Substitutions in a minibinder against an Actinomycetes oxidoreductase

The target was an oxidoreductase from Actinomycetes, or possibly one domain of it: MAGSPPRTTRYVLVRAGGRWWTRGVTVPTLYEWAGGAAALERLFTAFYASVRDDPELRELFRDMDPDHPRHVAAWLGEVFGGPPLYSRQRGGHAHMIGKHLGKAITERQRRRWVELLQDAADDSGLPADPEFRAAFTGYVEWGSRMAVLLSQPGVRPGPPEPMPTWTWASPPWQPPGGAAAE

The starting design was a minibinder of 73 residues: SDEEFAEQLAELARRFARRGIAPEDMVRVLRLYLAQFGLADLAEPLIRRAAEILRSSEDRPPGFEEYLEALAR

Predicted structure:
Amino acid sequence: MAGSPPRTTRYVLVRAGGRWWTRGVTVPTLYEWAGGAAALERLFTAFYASVRDDPELRELFRDMDPDHPRHVAAWLGEVFGGPPLYSRQRGGHAHMIGKHLGKAITERQRRRWVELLQDAADDSGLPADPEFRAAFTGYVEWGSRMAVLLSQPGVRPGPPEPMPTWTWASPPWQPPGGAAAE
Amino acid sequence: SDEEFAEQLAELARRFARRGIAPEDMVRVLRLYLAQFGLADLAEPLIRRAAEILRSSEDRPPGFEEYLEALAR
């Protein structure tokens, strides 16, 4: 399906017996590394439970669809290289843009949203390795700023665009728990 | 803008310090974060500016000096 990043095989460093080794390993997508659909659904279930109770965010989300956590998990899963569920079931990028139009999201709300999502990532057991944290944080910071911009009064949707894709930051991925060989 | 990225780095550093992430790992996260946005070449000045922002902040977690030292490096 469109939007899934290709898998690649690379030589990676692996720690065993107190030494560093090299071997061919397919680099996991962020989706696979995070734990797939189940992990992302747990993340957003916990997150939106906290949003519902948050004094700064609850009004913005008062009419939230009960299935919203599942839909956002499908969105992020696709962005991170998982199955194209959001595109096939929800109308893809244009649908996500449409959900933000006219909401007039403030920077204060954006920062609170990011704070609660990062807390939920820790509490739901998403990976804590620096490589995943950087990639996850990068997308969350970028995506939340795009949502703020799209939500401002008078903003019109542009031409349809493909779903965004997100992957590991440069340099190339390394297995967690290893020190850099250099 | 550069100042906006420095403020983002400061916020991230404060958050990771509260989570007890090793200072070395925190610096690695900040560098990888900047690389996501094509700013790897600006990592040293941006991280240094973030350290300045944090040093002037009233919101300092316990043991924060170790993190400031790692950022200044």
């Amino acid at each position: 399906m469109a939007g899934s990043p290709p898998r690649t095989t690379r030589y990676v460093l692996v720690r065993a017996g107190g030494r560093w080794w090299t071997r061919g390993v397919t680099v996991p997508t962020l989706y696979e590394w995070a734990g797939g659909a189940a992990a992302l659904e747990r993340l957003f279930t916990a997150f939106y439970a906290s949003v519902r109770d948050d004094p700064e965010l609850r009004e913005l989300f008062r009419d939230m669809d009960p299935d919203h956590p599942r839909h956002v998990a499908a969105w992020l899963g696709e962005v991170f290289g998982g199955p194209p569920l959001y595109s096939r079931q929800r109308g893809g990028h244009a649908h996500m843009i449409g959900k933000h139009l006219g909401k007039a999201i403030t920077e204060r709300q954006r920062r609170r949203w990011v704070e609660l999502l990062q807390d939920a990532a820790d509490d739901s057991g998403l990976p804590a390795d620096p490589e995943f944290r950087a990639a996850f944080t990068g997308y969350v910071e970028w995506g939340s700023r795009m949502a703020v911009l799209l939500s401002q009064p008078g903003v019109r949707p542009g031409p349809p665009e493909p779903m965004p894709t997100w992957t590991w930051a440069s340099p190339p991925w390394q297995p967690p728990g290893g020190a850099a060989a250099e | 803008s550069d100042e906006e990225f420095a403020e983002q780095l400061a916020e991230l550093a404060r958050r990771f310090a509260r989570r007890g992430i090793a200072p070395e790992d925190m610096v690695r996260v900040l560098r990888l974060y900047l690389a996501q946005f094509g700013l790897a070449d600006l990592a040293e000045p941006l991280i240094r500016r973030a350290a300045e922002i944090l040093r002037s902040s009233e919101d300092r977690p316990p043991g924060f000096e170790e993190y400031l030292e790692a950022l200044a490096r």

The site was mostly helical. On the target, acidic Asp119, Asp122 and Asp123 bordered a stretch running from Pro130 to Arg145, and a loop spanned Trp166 to Pro171. The binder's first helix lay against Asp122, Arg133 and Thr137, while its second reached from Pro130 to Trp166. Throughout, residues numbered above 100 are the target's and the rest are the binder's. Every structure and every effect on binding described here came from computation, not from experiment.

1. The first mutant was Phe16Ile/Ala35Leu. Phe16, in the first helix, had rested against Arg133, and Ala35, in the second, had grazed Ser170. Predicted affinity fell, and the starting design remained the current lead. Leu35 reached Ala169, but Ile16 found no lasting contact, and Gln36 lost its hydrogen bond to Trp166. Either loss could have outweighed the added packing.

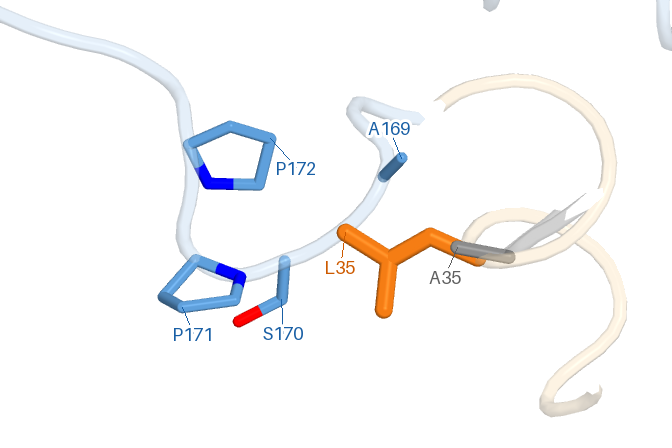
Ala35Leu is shown with the old side chain in gray, the new one in orange, and target residues Ala169 to Pro172 in blue. Throughout, dashed lines are the polar contacts of just the one model drawn; only those that persist from model to model count as bonds in the text.

2. Val29Met changed a second-helix residue that had sat against Pro130 and Ala134. The mutant was a better predicted binder and became the current lead. Met29 kept Pro130 and exchanged Ala134 for Arg133, so its longer, flexible side chain may have suited the nonpolar stem of that arginine.

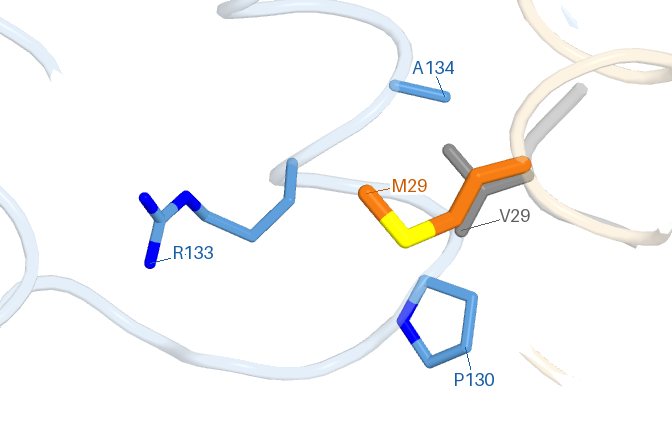
Val29Met is shown with target Pro130, Arg133 and Ala134.

3. Next came Phe16Leu/Ile21Val. In the current lead, Phe16 only brushed Thr137, and Ile21, in the loop between the first two helices, had no regular partner on the target. Predicted affinity fell sharply. Neither new residue held a contact, and the binder shifted, perhaps because the larger side chains had helped to position it.

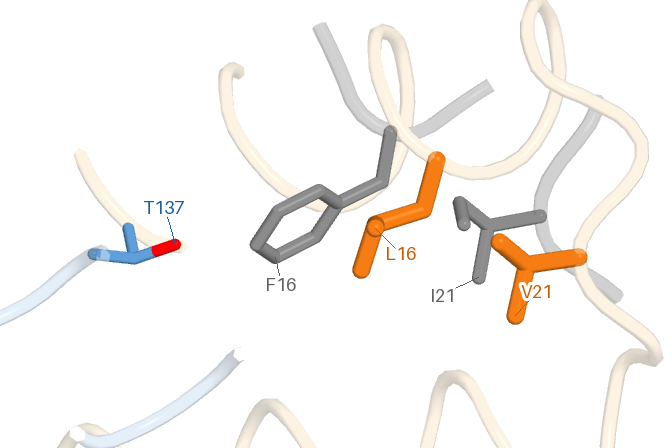
Phe16Leu/Ile21Val is shown with target Thr137.

4. Ala17Ser/Leu32Phe altered a first-helix alanine with no persistent target contact and a second-helix leucine that lay on Glu131 and Ala134. This was a much poorer predicted binder. It could not be placed reliably on the target. The phenyl ring may have been too bulky, or serine may have weakened the helix.

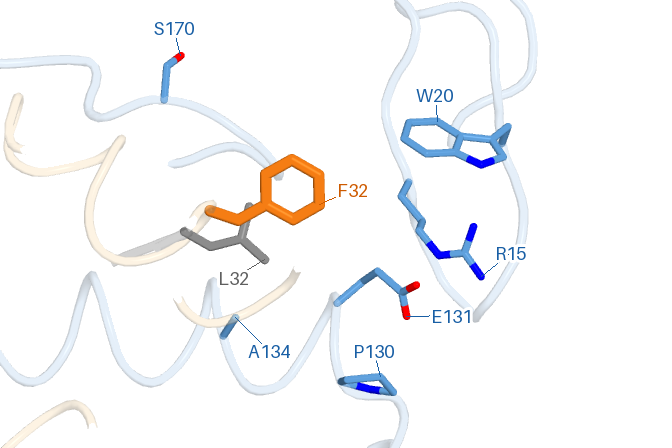
Leu32Phe is shown with target residues including Pro130, Glu131, Ala134 and Ser170.

5. Phe16Leu was then made alone, replacing the ring that skimmed Thr137. Predicted affinity fell steeply. The binder adopted a different orientation, with Leu16 against Met146. The ring therefore seemed to matter more for seating the binder than its light contact suggested.

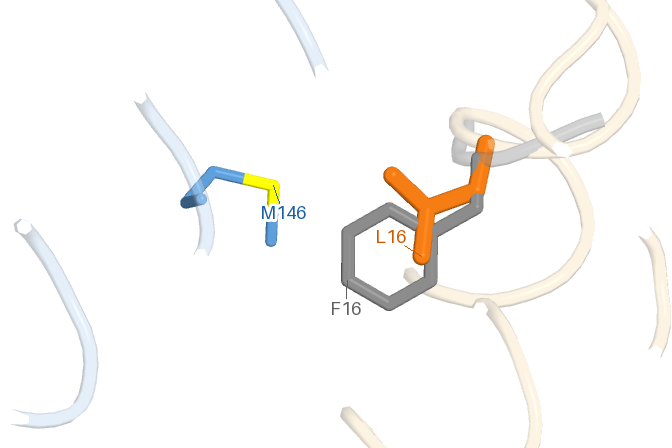
Phe16Leu is shown with target Met146, the old binder overlaid on the new pose.

6. In Glu11Phe/Ala35Phe, aromatic rings replaced a first-helix glutamate that formed a salt bridge with Arg111 and an alanine that just reached Ala169. The result was a far poorer predicted binder. No dependable binding geometry emerged. Losing the charge pair and adding bulk were both plausible causes.

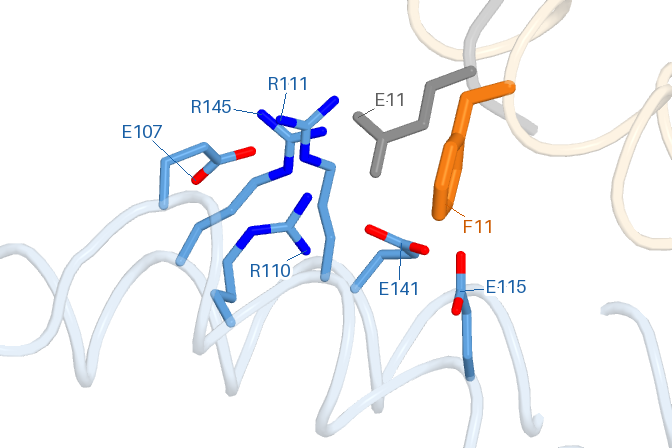
Glu11Phe is shown with target residues including Arg111, Glu115, Glu141 and Arg145.

7. Leu12His/Met29Thr changed one residue in each contacting helix. Leu12 had touched Thr137 and Glu141, and Met29 had touched Pro130 and Arg133. Predicted affinity rose, making this the current lead. His12 retained the leucine's packing and added hydrogen bonds to Gln118 and Glu141, while Thr29 met Pro130, Arg133 and Ala134 together. Gln8 moved from Arg145 to Glu141, and Arg15 gained a salt bridge with Asp122, although it also replaced Arg19 as the like charge near Arg133. Histidine probably suited its polar neighbors better than leucine had, but the gain could not be assigned to either substitution alone.

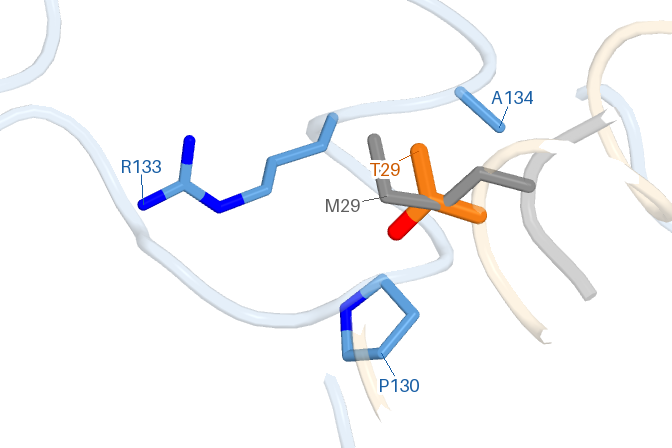
Met29Thr is shown with target Pro130, Arg133 and Ala134.

8. Phe16Leu/Glu44Arg was built on this lead, where Phe16 leaned on Arg133 and Glu44, in the third helix, made no sustained target contact. Predicted affinity fell. Neither new side chain engaged the target, and Gln8 left Glu141, though Gln36 gained a hydrogen bond to the Ala169 backbone. The missing ring was the likelier cause.

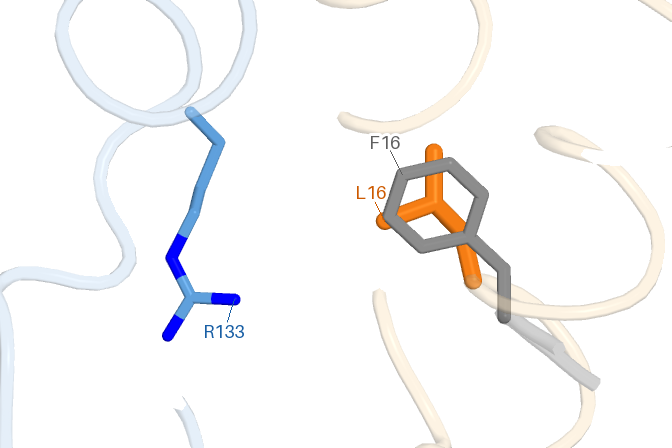
Phe16Leu is shown with target Arg133.

9. Phe16Leu by itself removed the same ring from Arg133. It gave a poorer predicted binder. Leu16 had no stable partner, Gln8 again left Glu141, and Arg18 lost its salt bridge to Asp119. A flat ring can lie along an arginine side chain, and that contact may have steadied the first helix.

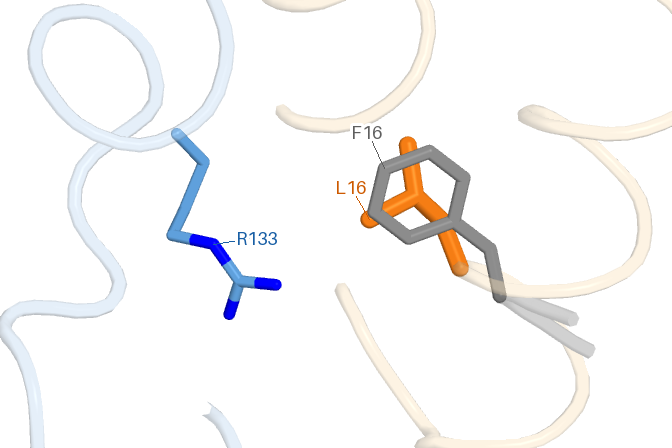
The single substitution Phe16Leu is shown beside target Arg133.

10. Glu4Lys/Tyr33Asp reversed a first-helix charge that had no settled target contact and replaced a second-helix tyrosine covering Thr137, Gly138 and Glu141. There was a large fall in predicted affinity. The binder's placement became uncertain. Aspartate would probably have uncovered the surface at Gly138 and repelled Glu141, though Lys4 could also have contributed.

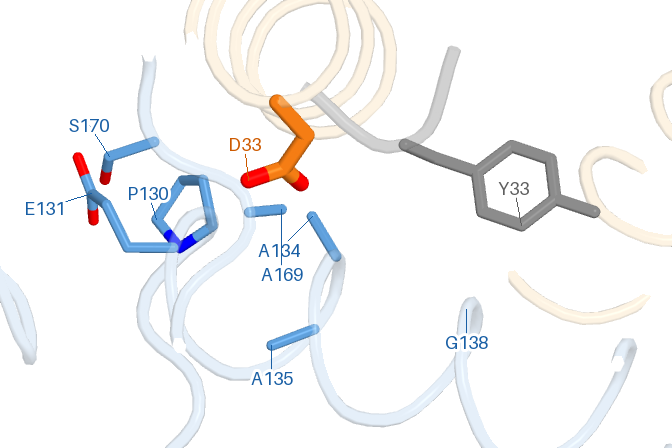
Tyr33Asp is shown overlaid on the earlier design's pose, with target residues including Ala134, Ala135 and Gly138.

11. Ile21Val/Glu44Arg shortened the loop residue, which now touched Arg133, and reversed the charge of Glu44, which had no consistent target partner. Predicted affinity was essentially unchanged, and the current lead was kept. Neither Val21 nor Arg44 held on to the target, suggesting that the loop contact was dispensable.

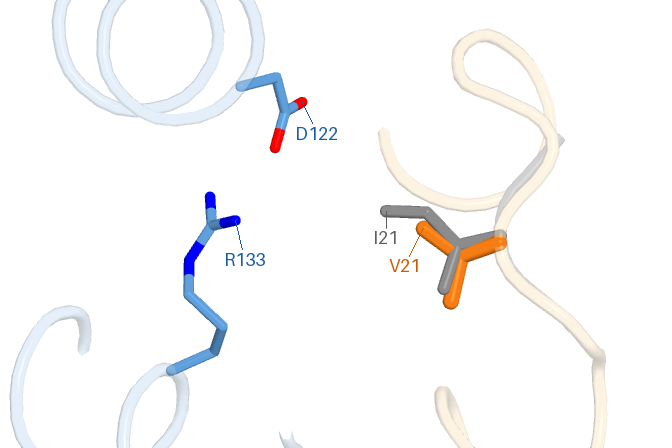
Ile21Val is shown with target Asp122 and Arg133.

12. Phe16Lys put a positive charge where the ring had met Arg133. The mutant was a much poorer predicted binder. Lys16 formed a salt bridge with Asp122 but sat close to the positive Arg133, and the binder shifted. Glu11 lost Arg111 and approached the like-charged Glu115, while His12 lost its hydrogen bond to Glu141. The new ion pair apparently could not repay that disruption.

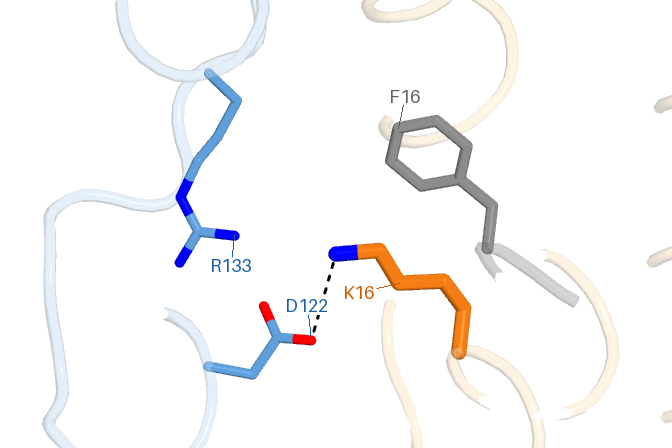
Phe16Lys is shown with target Asp122 and Arg133.

13. Arg19Lys replaced a first-helix arginine that lay against Asp119 and Asp122 and formed salt bridges with Asp122 and Asp123. Predicted affinity held about level, so the current lead stood. Lys19 still touched Asp122 and paired with Asp123. A positive charge seemed to be enough here, even with fewer contacts.

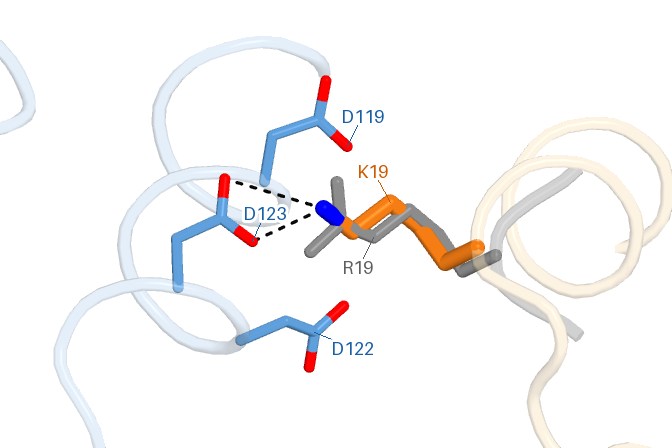
Arg19Lys is shown with target Asp119, Asp122 and Asp123.

14. Arg28Ser/Thr29Ile changed neighbors in the second helix. Both had touched Pro130, with Arg28 also bridging to Glu131 and Thr29 meeting Arg133 and Ala134. Predicted affinity fell a long way. Without a trustworthy model of the complex, the lost salt bridge and a poor fit for isoleucine remained only possibilities.

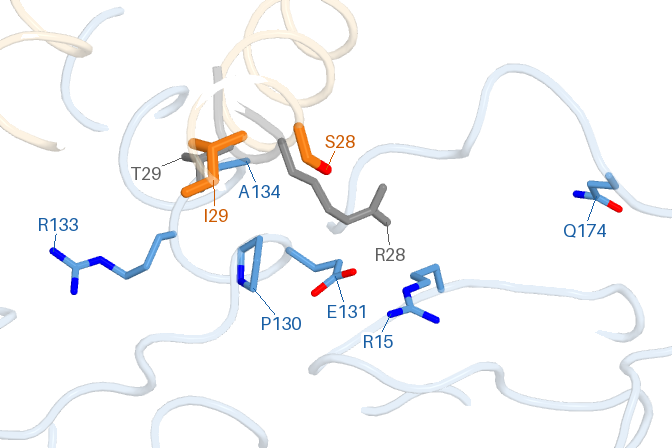
Arg28Ser/Thr29Ile is shown with target residues including Pro130, Glu131, Arg133 and Ala134.

15. Thr29Val/Leu32Tyr replaced the threonine on Pro130, Arg133 and Ala134, and the leucine that now contacted Pro130, Glu131, Ala134 and Pro171. A far poorer predicted binder resulted. Val29 kept only Pro130, and Tyr32 gave up Pro130 and Pro171 while gaining Ala169. The salt bridges from Glu11 to Arg111 and from Arg18 to Glu115 also disappeared, so altered packing under the second helix may have disturbed the first.

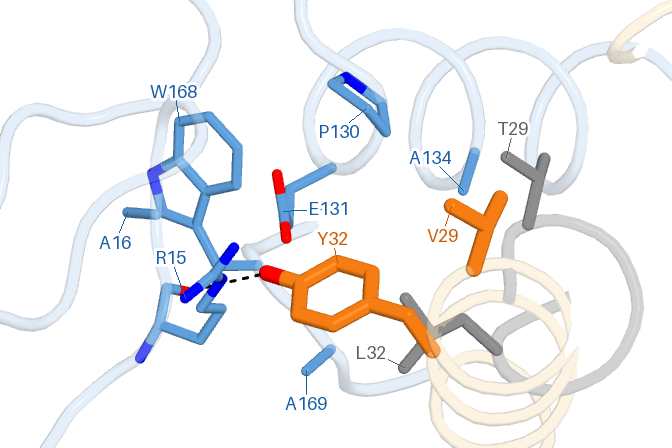
Thr29Val/Leu32Tyr is shown with target residues including Pro130, Glu131, Ala134 and Ala169.

16. Arg15Lys/Ala35Arg involved both helices. Arg15 had lain against Gln118 and paired with Asp119 and Asp122, close to Arg133, whereas Ala35 had no firm contact. Predicted affinity fell heavily. No convincing bound arrangement was found. Lysine may have failed to span both aspartates, or position 35 may have been unsuited to a large residue.

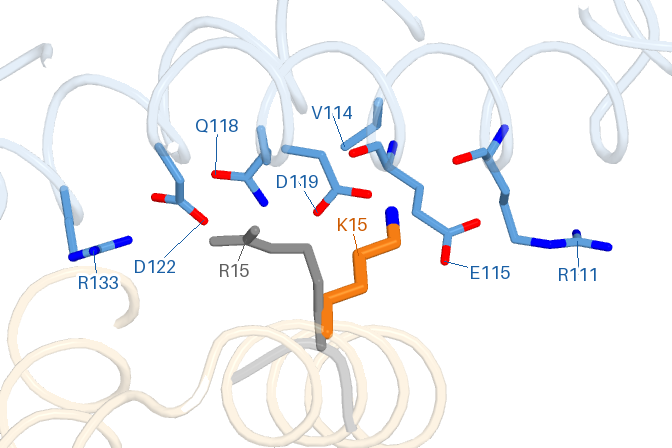
Arg15Lys is shown overlaid on the earlier design's pose, with target residues including Gln118, Asp119, Asp122 and Arg133.

17. Leu32Arg introduced a charge where leucine had nestled among Pro130, Glu131, Ala134 and Pro171. It was a much poorer predicted binder. Its position on the target could not be established. Despite the nearby Glu131, this largely nonpolar patch probably preferred a compact hydrophobic side chain.

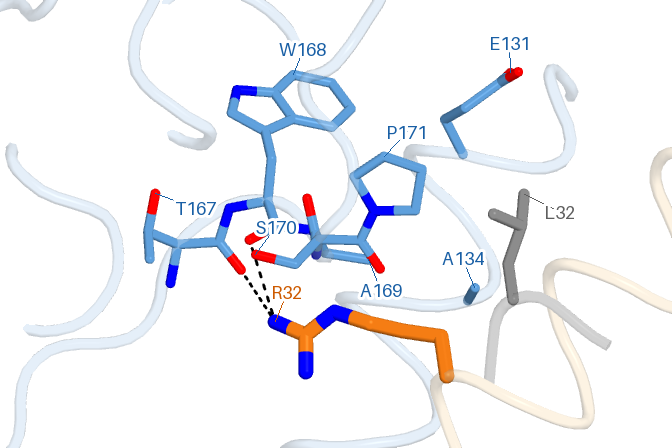
Leu32Arg is shown with target residues including Glu131, Ala134, Ala169 and Pro171.

The best design was mutant 7, a far better predicted binder than the start, from which it differed by Leu12His/Val29Thr: SDEEFAEQLAEHARRFARRGIAPEDMVRTLRLYLAQFGLADLAEPLIRRAAEILRSSEDRPPGFEEYLEALAR

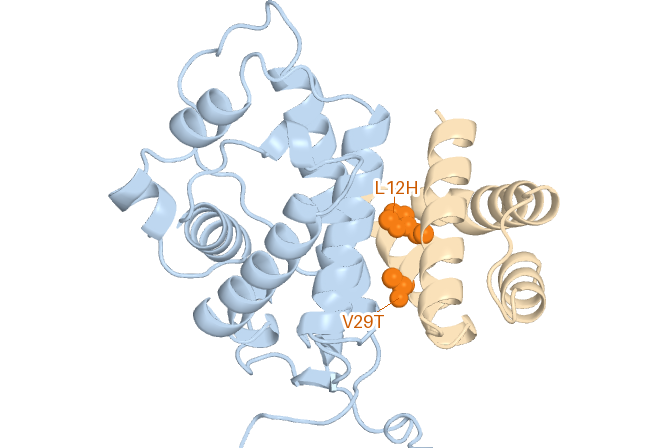
The final complex is shown with the target in pale blue, the binder in pale orange, and the Leu12His/Val29Thr side chains as orange spheres.

The predictions favored a polar first helix and a closely packed second helix, in a confidently modelled interface. On the first, Arg15, Arg18 and Arg19 faced the target's acidic patch from Glu115 to Asp123, with lysine acceptable at 19. Glu11 paired with Arg111, and His12 hydrogen bonded to Gln118 and Glu141. Position 16 called for its aromatic ring beside Arg133, since every mutant with leucine, isoleucine or lysine there had lower predicted affinity.

On the second helix, the predictions favored leucine at 32 and a residue at 29 that reached both Pro130 and Arg133, as methionine and threonine did. The best design also kept Arg28 at Glu131 and Tyr33 over Gly138, each changed only in a double mutant, along with the untested Gln36 and Phe37 against Trp166. Positions 21 and 44 appeared tolerant in that design. The clearest things to avoid were removing Phe16 and placing arginine at 32. On the weaker evidence of paired substitutions, the predictions also disfavored aromatic rings at 11 or 32, aspartate at 33 and large side chains at 35.